Researcher: How does a binder grip a surface where greasy side chains, which favor burial, lie beside polar and charged groups that need partners once water is displaced? That is the problem on this bacterial anti-sigma factor antagonist.

The target sequence is: MDIKLHEKQGYYVVYLKGSLDMYTSVELKSQTDSIPLKTGEKVILQLNDVSYIDSSGIGVLIKIVNAVQAQSGTVHLTGIKPMIEKIFKVAGLMNFFSFITEDEFKTKYPV

The starting 78-residue minibinder is: HNSDEELEERVEELIRRFDRFMDDIEEQSDDSADELMNAFIDLMFELSDGDSEAAERFARLLQRLLPKLIRIIKRLDQ

Predicted complex (target, then binder):
């Protein structure tokens, strides 16, 4: 898994490429935990290049959202593939996660 | 053939596991909380492969656990 973190003004963008599984989830959580997040700041997870996700991967996304919210930040997900979106819908997680469109991402969170 | 009934039983048992976990949350380990969360997500994956009315019904039952799951995750961050 390749993880690229970009620090911007008032937000961070995290690009993920590859598989999000039990091994790569540890690396992702470590990266997001190291973000010096201030109140009101946002973390954007760009998932367009995530080709595979399993239960450990979804679990870590839930933990990341909770950790960022505990620091008074917000997580946005974008680029989610249809197969992954279906999994979130089944569990009712669409309301737990905050999704933005690719157009909103390009407009509001330029890298 | 009996997979729908078996799947419903697994969902109902998971609901009971969450209730028992919450009743005794102060004595639960972080490992047991992780196991419960993974069981929820594993079942979510299995239901997402289904396209039947039964799968949709079971998914609605599973969704009842989401508030409890969030409370468990918040405990893990303490």
């Amino acid at each position: 898994m390749d993880i690229k973190l970009h620090e911007k003004q008032g937000y961070y963008v995290v690009y993920l490429k590859g598989s999000l599984d039990m091994y790569t989830s540890v690396e992702l959580k470590s990266q997001t935990d190291s973000i010096p997040l201030k109140t009101g700041e946002k973390v954007i997870l760009q998932l367009n290049d995530v080709s595979y996700i399993d239960s450990s991967g979804i679990g870590v996304l839930i933990k990341i959202v909770n950790a960022v919210q505990a620091q008074s930040g917000t997580v946005h997900l974008t680029g989610i593939k249809p197969m992954i979106e279906k999994i979130f819908k089944v569990a009712g997680l669409m309301n737990f996660f905050s999704f933005i469109t690719e157009d909103e991402f390009k407009t509001k969170y330029p890298v | 053939h009996n997979s729908d009934e078996e799947l419903e039983e697994r969902v109902e048992e998971l609901i009971r596991r969450f209730d028992r976990f919450m009743d005794d949350i102060e004595e639960q380990s972080d490992d047991s909380a992780d196991e419960l969360m993974n069981a929820f997500i594993d079942l979510m994956f299995e239901l997402s492969d289904g396209d039947s009315e039964a799968a949709e019904r079971f998914a609605r039952l599973l969704q009842r656990l989401l508030p409890k799951l969030i409370r468990i995750i918040k405990r893990l961050d303490q």

Modeller: The binder's second and third helices cover target I58, I62, I87, V90, L93 and F96, and offer polar partners to target S55, K63 and N66. All structures and effects here are computed predictions, plausible but unverified by measurement. Each step edits the running best, which changes only when predicted affinity rises.

Researcher: What does F45→W/D77→N do to the starting binder?

Modeller: F45, on helix 2, lies against target D54, S55, I58 and I87, while D77, on helix 3, hydrogen-bonds to target N66. The pair is predicted to be damaging. No reliable bound arrangement emerges, but tryptophan may be too large for the space phenylalanine fills.

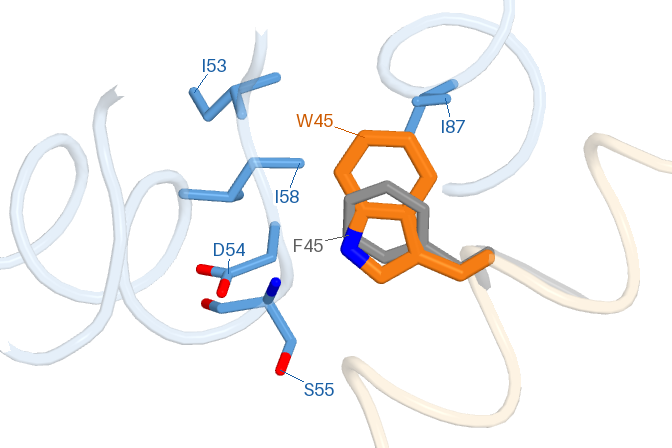
F45→W is overlaid on the earlier pose near target D54, S55, I58 and I87, with the old side chain gray, the new one orange and target residues blue. Each close-up shows one of several predicted models, with close polar atoms joined by dashes; a bond that most other predictions lack is treated as absent in the text.

Researcher: And D42→H/S48→W, both on helix 2?

Modeller: D42 hydrogen-bonds to target S55; S48 has a backbone hydrogen bond with target K86 and touches I87 and V90. Predicted affinity is lower. The new contacts are uncertain, though either ring could crowd a spot suited to a small polar group.

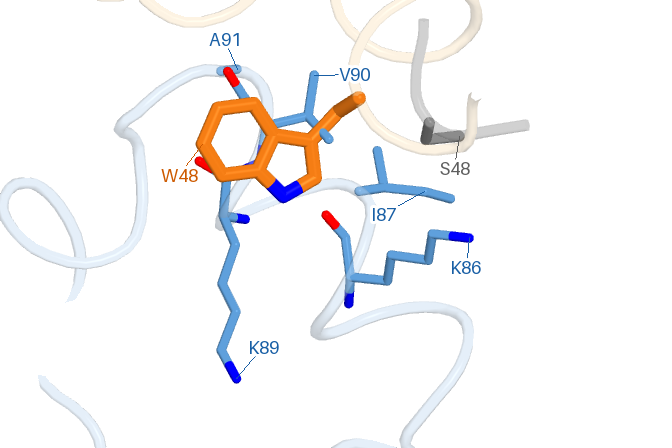
S48→W is overlaid on the earlier pose near target K86, I87 and V90.

Researcher: What about S48→Q/I70→V?

Modeller: S48 again starts beside target K86, I87 and V90, and I70, on helix 3, rests on target F96. This step is predicted to be damaging, with the binder's placement unresolved. Glutamine may need too much room, or valine may bury less of the target's ring.

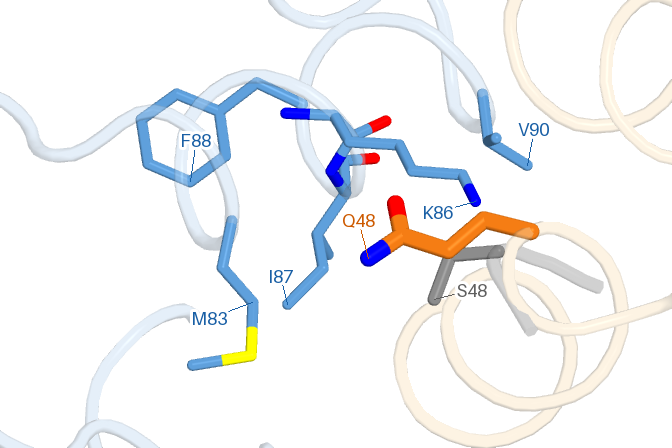
S48→Q is overlaid on the earlier pose beside target K86, I87 and V90.

Researcher: How does D34→E/M37→P fare?

Modeller: On helix 2, D34 forms a salt bridge with target K63, and M37 covers target G59 and K63. Predicted affinity is lower, and no dependable pose results. Glutamate keeps the charge, so proline is the likelier culprit: it lacks the backbone NH that helical hydrogen bonding needs.

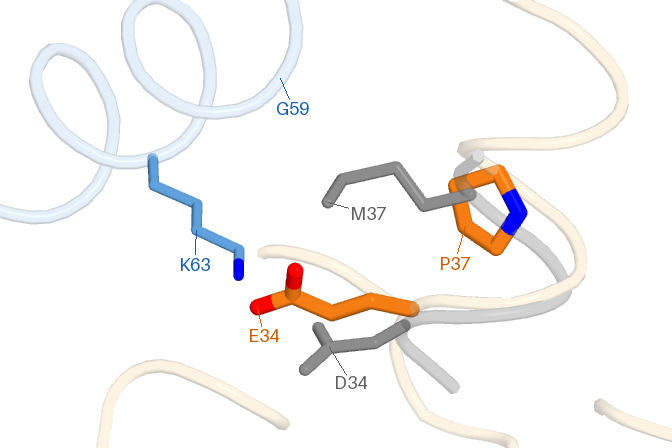
D34→E/M37→P is overlaid on the earlier pose near target G59 and K63.

Researcher: And M37→F/A59→W?

Modeller: M37 lies over target G59 and K63, while A59, on helix 3, only grazes target V90. Together the edits are predicted to be damaging. The geometry is unclear, but rigid aromatics may fit poorly where a flexible chain and a methyl group sit.

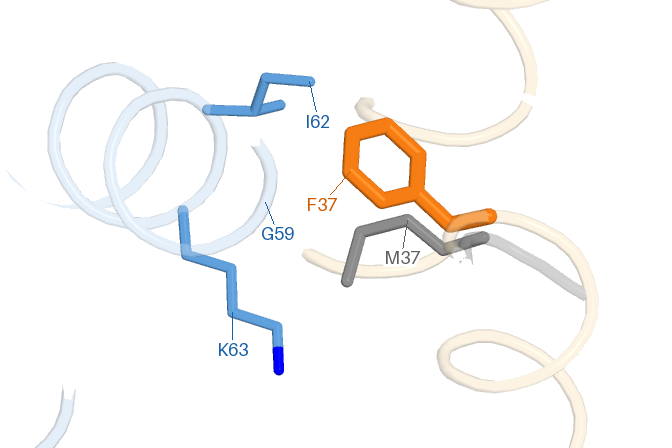
M37→F is overlaid on the earlier pose near target G59, I62 and K63.

Researcher: What happens with L66→K/K74→L on helix 3?

Modeller: Binder L66 leans on target L93, and K74 just brushes target N66. Predicted affinity is lower than for the running best. There is no trustworthy pose, though placing lysine's charge against a leucine is plausibly costly.

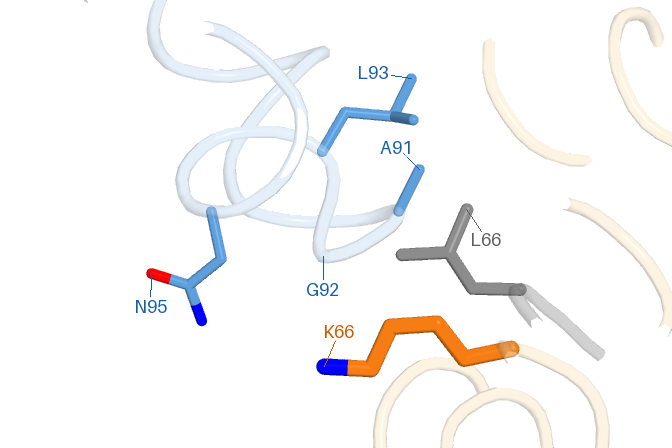
L66→K is overlaid on the earlier pose near target A91, G92, L93 and N95.

Researcher: And the combination D34→A/L66→K?

Modeller: This replaces the salt-bridge partner of target K63 and the leucine against target L93. It is predicted to be damaging, with no settled placement. Two losses sharing L66→K cast suspicion on lysine, but alanine cannot form the salt bridge, so either edit could contribute.

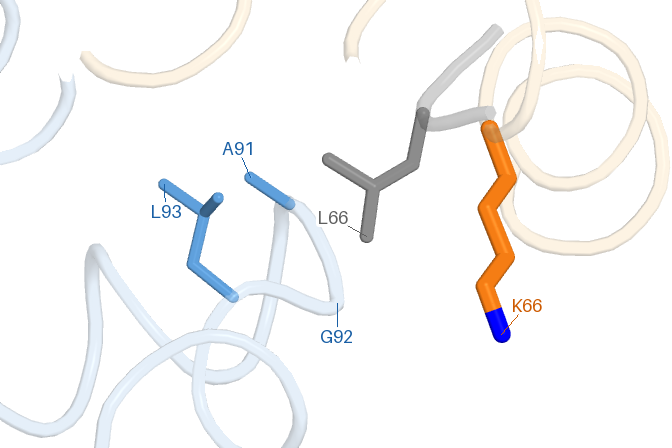
L66→K is overlaid on the earlier pose beside target A91, G92 and L93.

Researcher: What does M44→I/I73→M do?

Modeller: M44, on helix 2, touches target A91; I73, on helix 3, meets target I62 and N66. The pair is predicted to be advantageous and becomes the running best. I44 reaches target V90 as well as A91, and M73 lies against target I62 and K63. Nearby, binder M37 shifts from target G59 and K63 to I62, and binder L66 and K74 gain target G92 and N66, respectively. Reshaping the nonpolar face probably improves the fit, though neither edit is isolated.

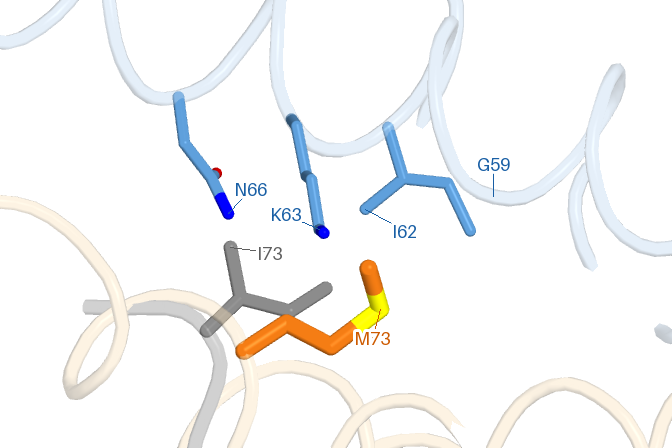
I73→M is shown with target I62, K63 and N66.

Researcher: From there, what about F40→H/I41→G?

Modeller: On helix 2, F40 skims target A91 and I41 presses against target S55 and I58. Predicted affinity is far lower, and the binder cannot be placed reliably. Glycine removes a nonpolar side chain and tends to loosen helices, which could explain it, although histidine may contribute.

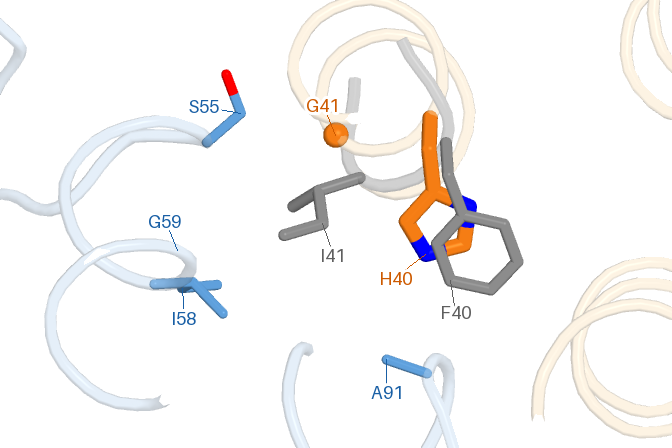
F40→H/I41→G is overlaid on the earlier pose near target S55, I58 and A91.

Researcher: How about D42→N/I70→V?

Modeller: D42 hydrogen-bonds to target S55, and I70 contacts target F96. The step is predicted to be damaging. Both contacts survive, while binder S48 loses its backbone hydrogen bond with target K86. The contacts explain little, though a neutral amide may bond more weakly and valine buries less surface.

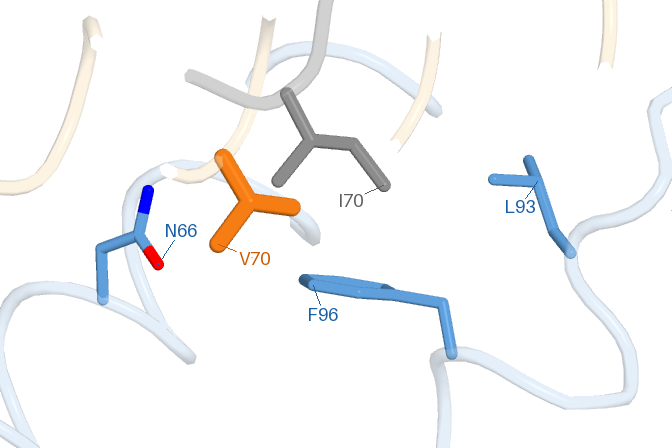
I70→V is shown with target N66, L93 and F96.

Researcher: And D23→N/I41→L?

Modeller: D23, on helix 1, has no lasting target contact; I41 sits against target S55 and I58. Predicted affinity is far higher, and both edits join the running best. L41 keeps the same partners, but binder F45 trades target D54 for V90 and A91, and D34 now also rests against target K63. Binder I44 loses target A91, and S48 its bond with target K86. Leucine branches farther from the backbone and favors helices, so it may seat helix 2 better, although an indirect effect of N23 remains possible.

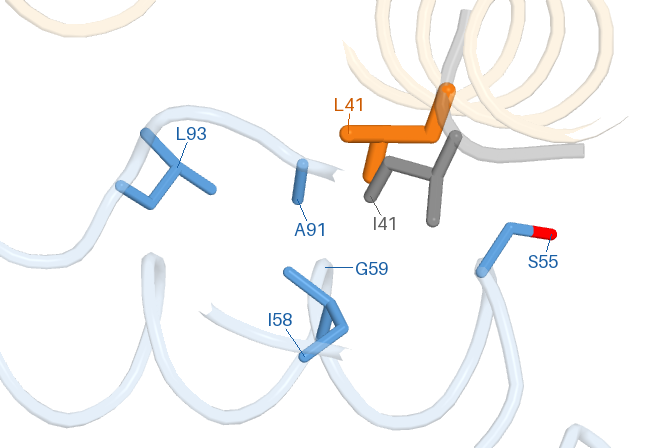
I41→L is shown with target S55, I58, G59, A91 and L93.

Researcher: What comes of Q63→L/I70→Y?

Modeller: Binder Q63, on helix 3, hydrogen-bonds to the backbone of target V90 and touches A91 and G92. I70 now meets target I62 and F96. This is predicted to be severely damaging, leaving no credible pose. Leucine's side chain cannot make that hydrogen bond, and tyrosine may overfill the space.

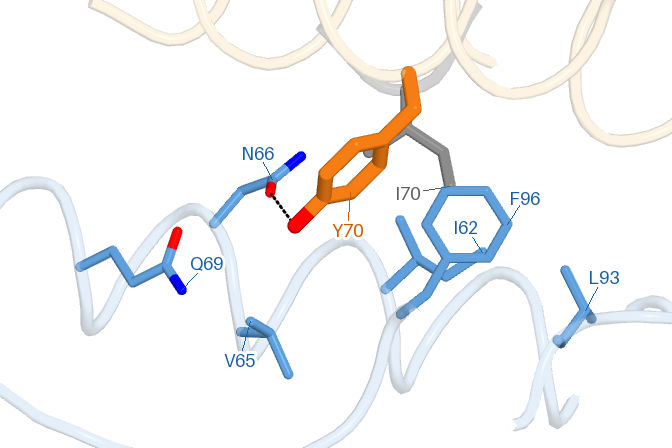
I70→Y is shown with target I62, N66, L93 and F96.

Researcher: And N38→L/P67→L?

Modeller: N38, on helix 2, grazes target S55 and S56; P67, on helix 3, has no consistent target contact. Predicted affinity is higher, so both are carried forward. L38 settles against target S55, while L67 only brushes target G92, L93 and F96. Binder M37, S48 and K74 gain contact with target G59, V90 and Q69, respectively. The benefit may come from added burial, a more regular helix without proline, or both.

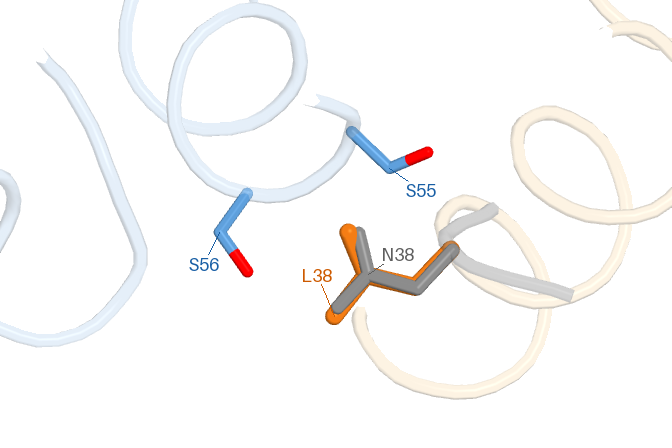
N38→L is shown with target S55 and S56.

Researcher: What about D42→S/I70→G?

Modeller: D42 bonds to target S55; I70 touches target I62 and F96 and has a backbone hydrogen bond with target N66. Predicted affinity is much lower, with the new contacts undetermined. Glycine probably leaves a cavity and weakens helix 3, while serine may fall short of its partner.

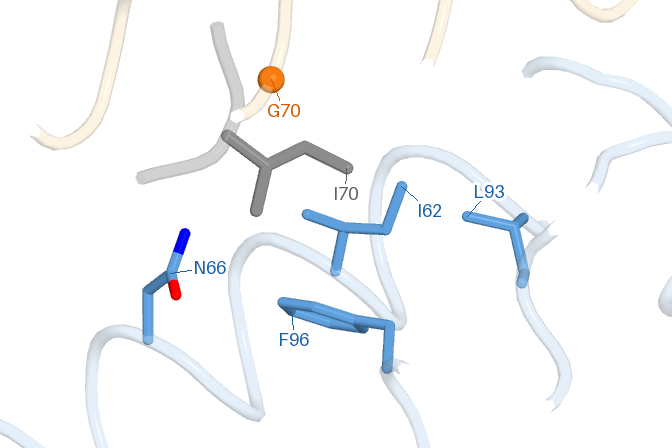
I70→G is shown with target I62, N66, L93 and F96.

Researcher: How does S3→T/E46→A fare?

Modeller: Neither S3, on helix 1, nor E46, on helix 2, steadily touches the target. The pair is predicted to be tolerated, without a clear gain, so the running best stands. The replacements also make no lasting contact, which probably explains it.

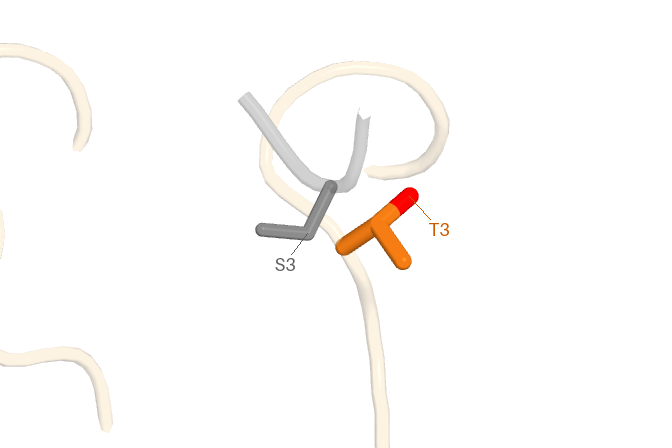
S3→T is shown, with no target residue close enough to draw.

Researcher: And E9→R/L65→H?

Modeller: E9, on helix 1, and L65, on helix 3, lack stable target contacts. Predicted affinity is about unchanged, and the edits are not kept. Neither new residue engages the target, so even a charge reversal seems to matter little here.

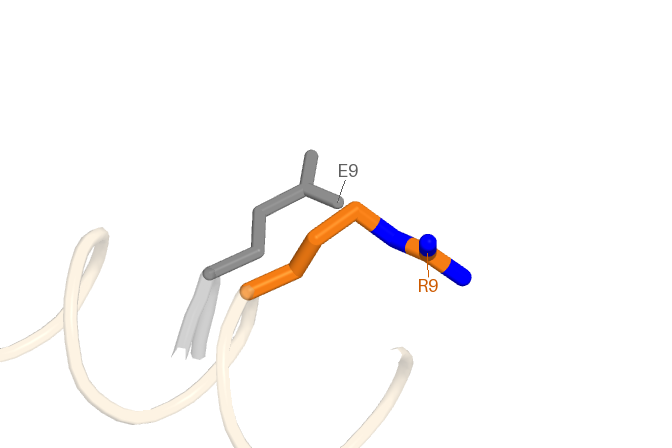
E9→R is shown, with no target residue in drawing range.

Researcher: What does L41→V/S48→D do?

Modeller: L41 lies against target S55 and I58, and S48 against target V90. The step is predicted to be damaging. Both replacements keep those partners, but binder L38 loses target S55. Valine, branched near the backbone like isoleucine, may seat the helix less well, and aspartate puts a charge beside a nonpolar group.

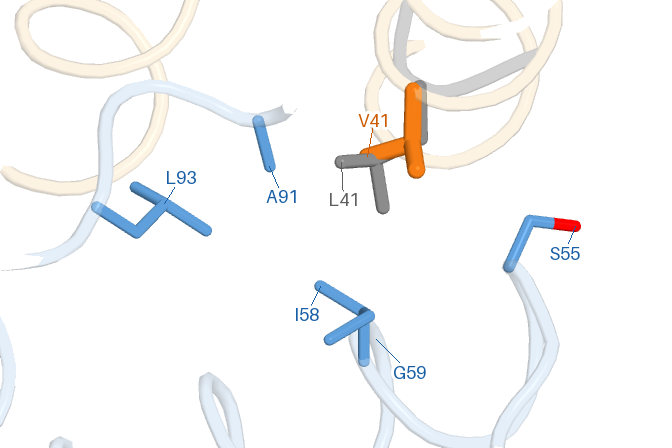
L41→V is shown with target S55, I58, G59, A91 and L93.

Researcher: Which design is best overall?

Modeller: The one carrying D23→N/N38→L/I41→L/M44→I/P67→L/I73→M. Its interface is confidently modelled, and its predicted affinity is far higher than the starting binder's.

Its sequence is: HNSDEELEERVEELIRRFDRFMNDIEEQSDDSADELMLAFLDLIFELSDGDSEAAERFARLLQRLLLKLIRIMKRLDQ

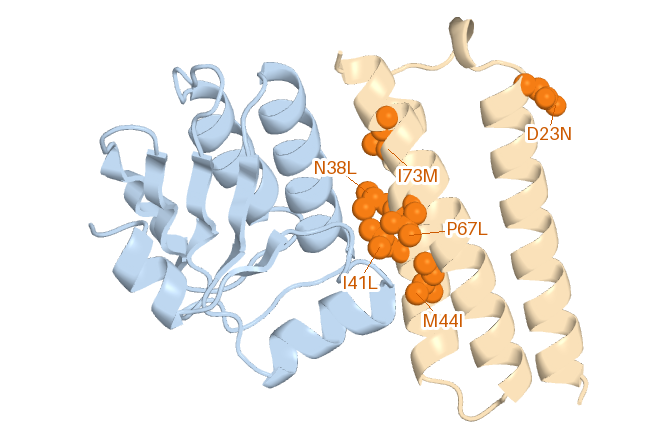
The whole final complex is shown with the target pale blue, the binder pale orange and side chains that differ from the start as orange spheres.

Researcher: So what does this target want from a binder?

Modeller: The predictions favor two helices with a closely fitted nonpolar face. On helix 2, that means M37 over target G59, I62 and K63, leucines at 38 and 41 around target S55, with L41 also reaching I58, and I44 and F45 against target V90. On helix 3, L66 meets target L93, and I70 meets target I62 and F96.

They also favor keeping the polar partners: binder D34 for target K63, D42 for target S55, Q63 for the backbone of target V90, and K74 for target Q69, with a small serine at binder position 48.

Because the edits come in pairs, individual preferences are inferences. The predictions argue against proline or glycine within the contacting helices, new bulky rings at binder positions 37, 48 and 70, tryptophan at 45, shorter side chains at 41 and 70, and charges facing target V90 or L93.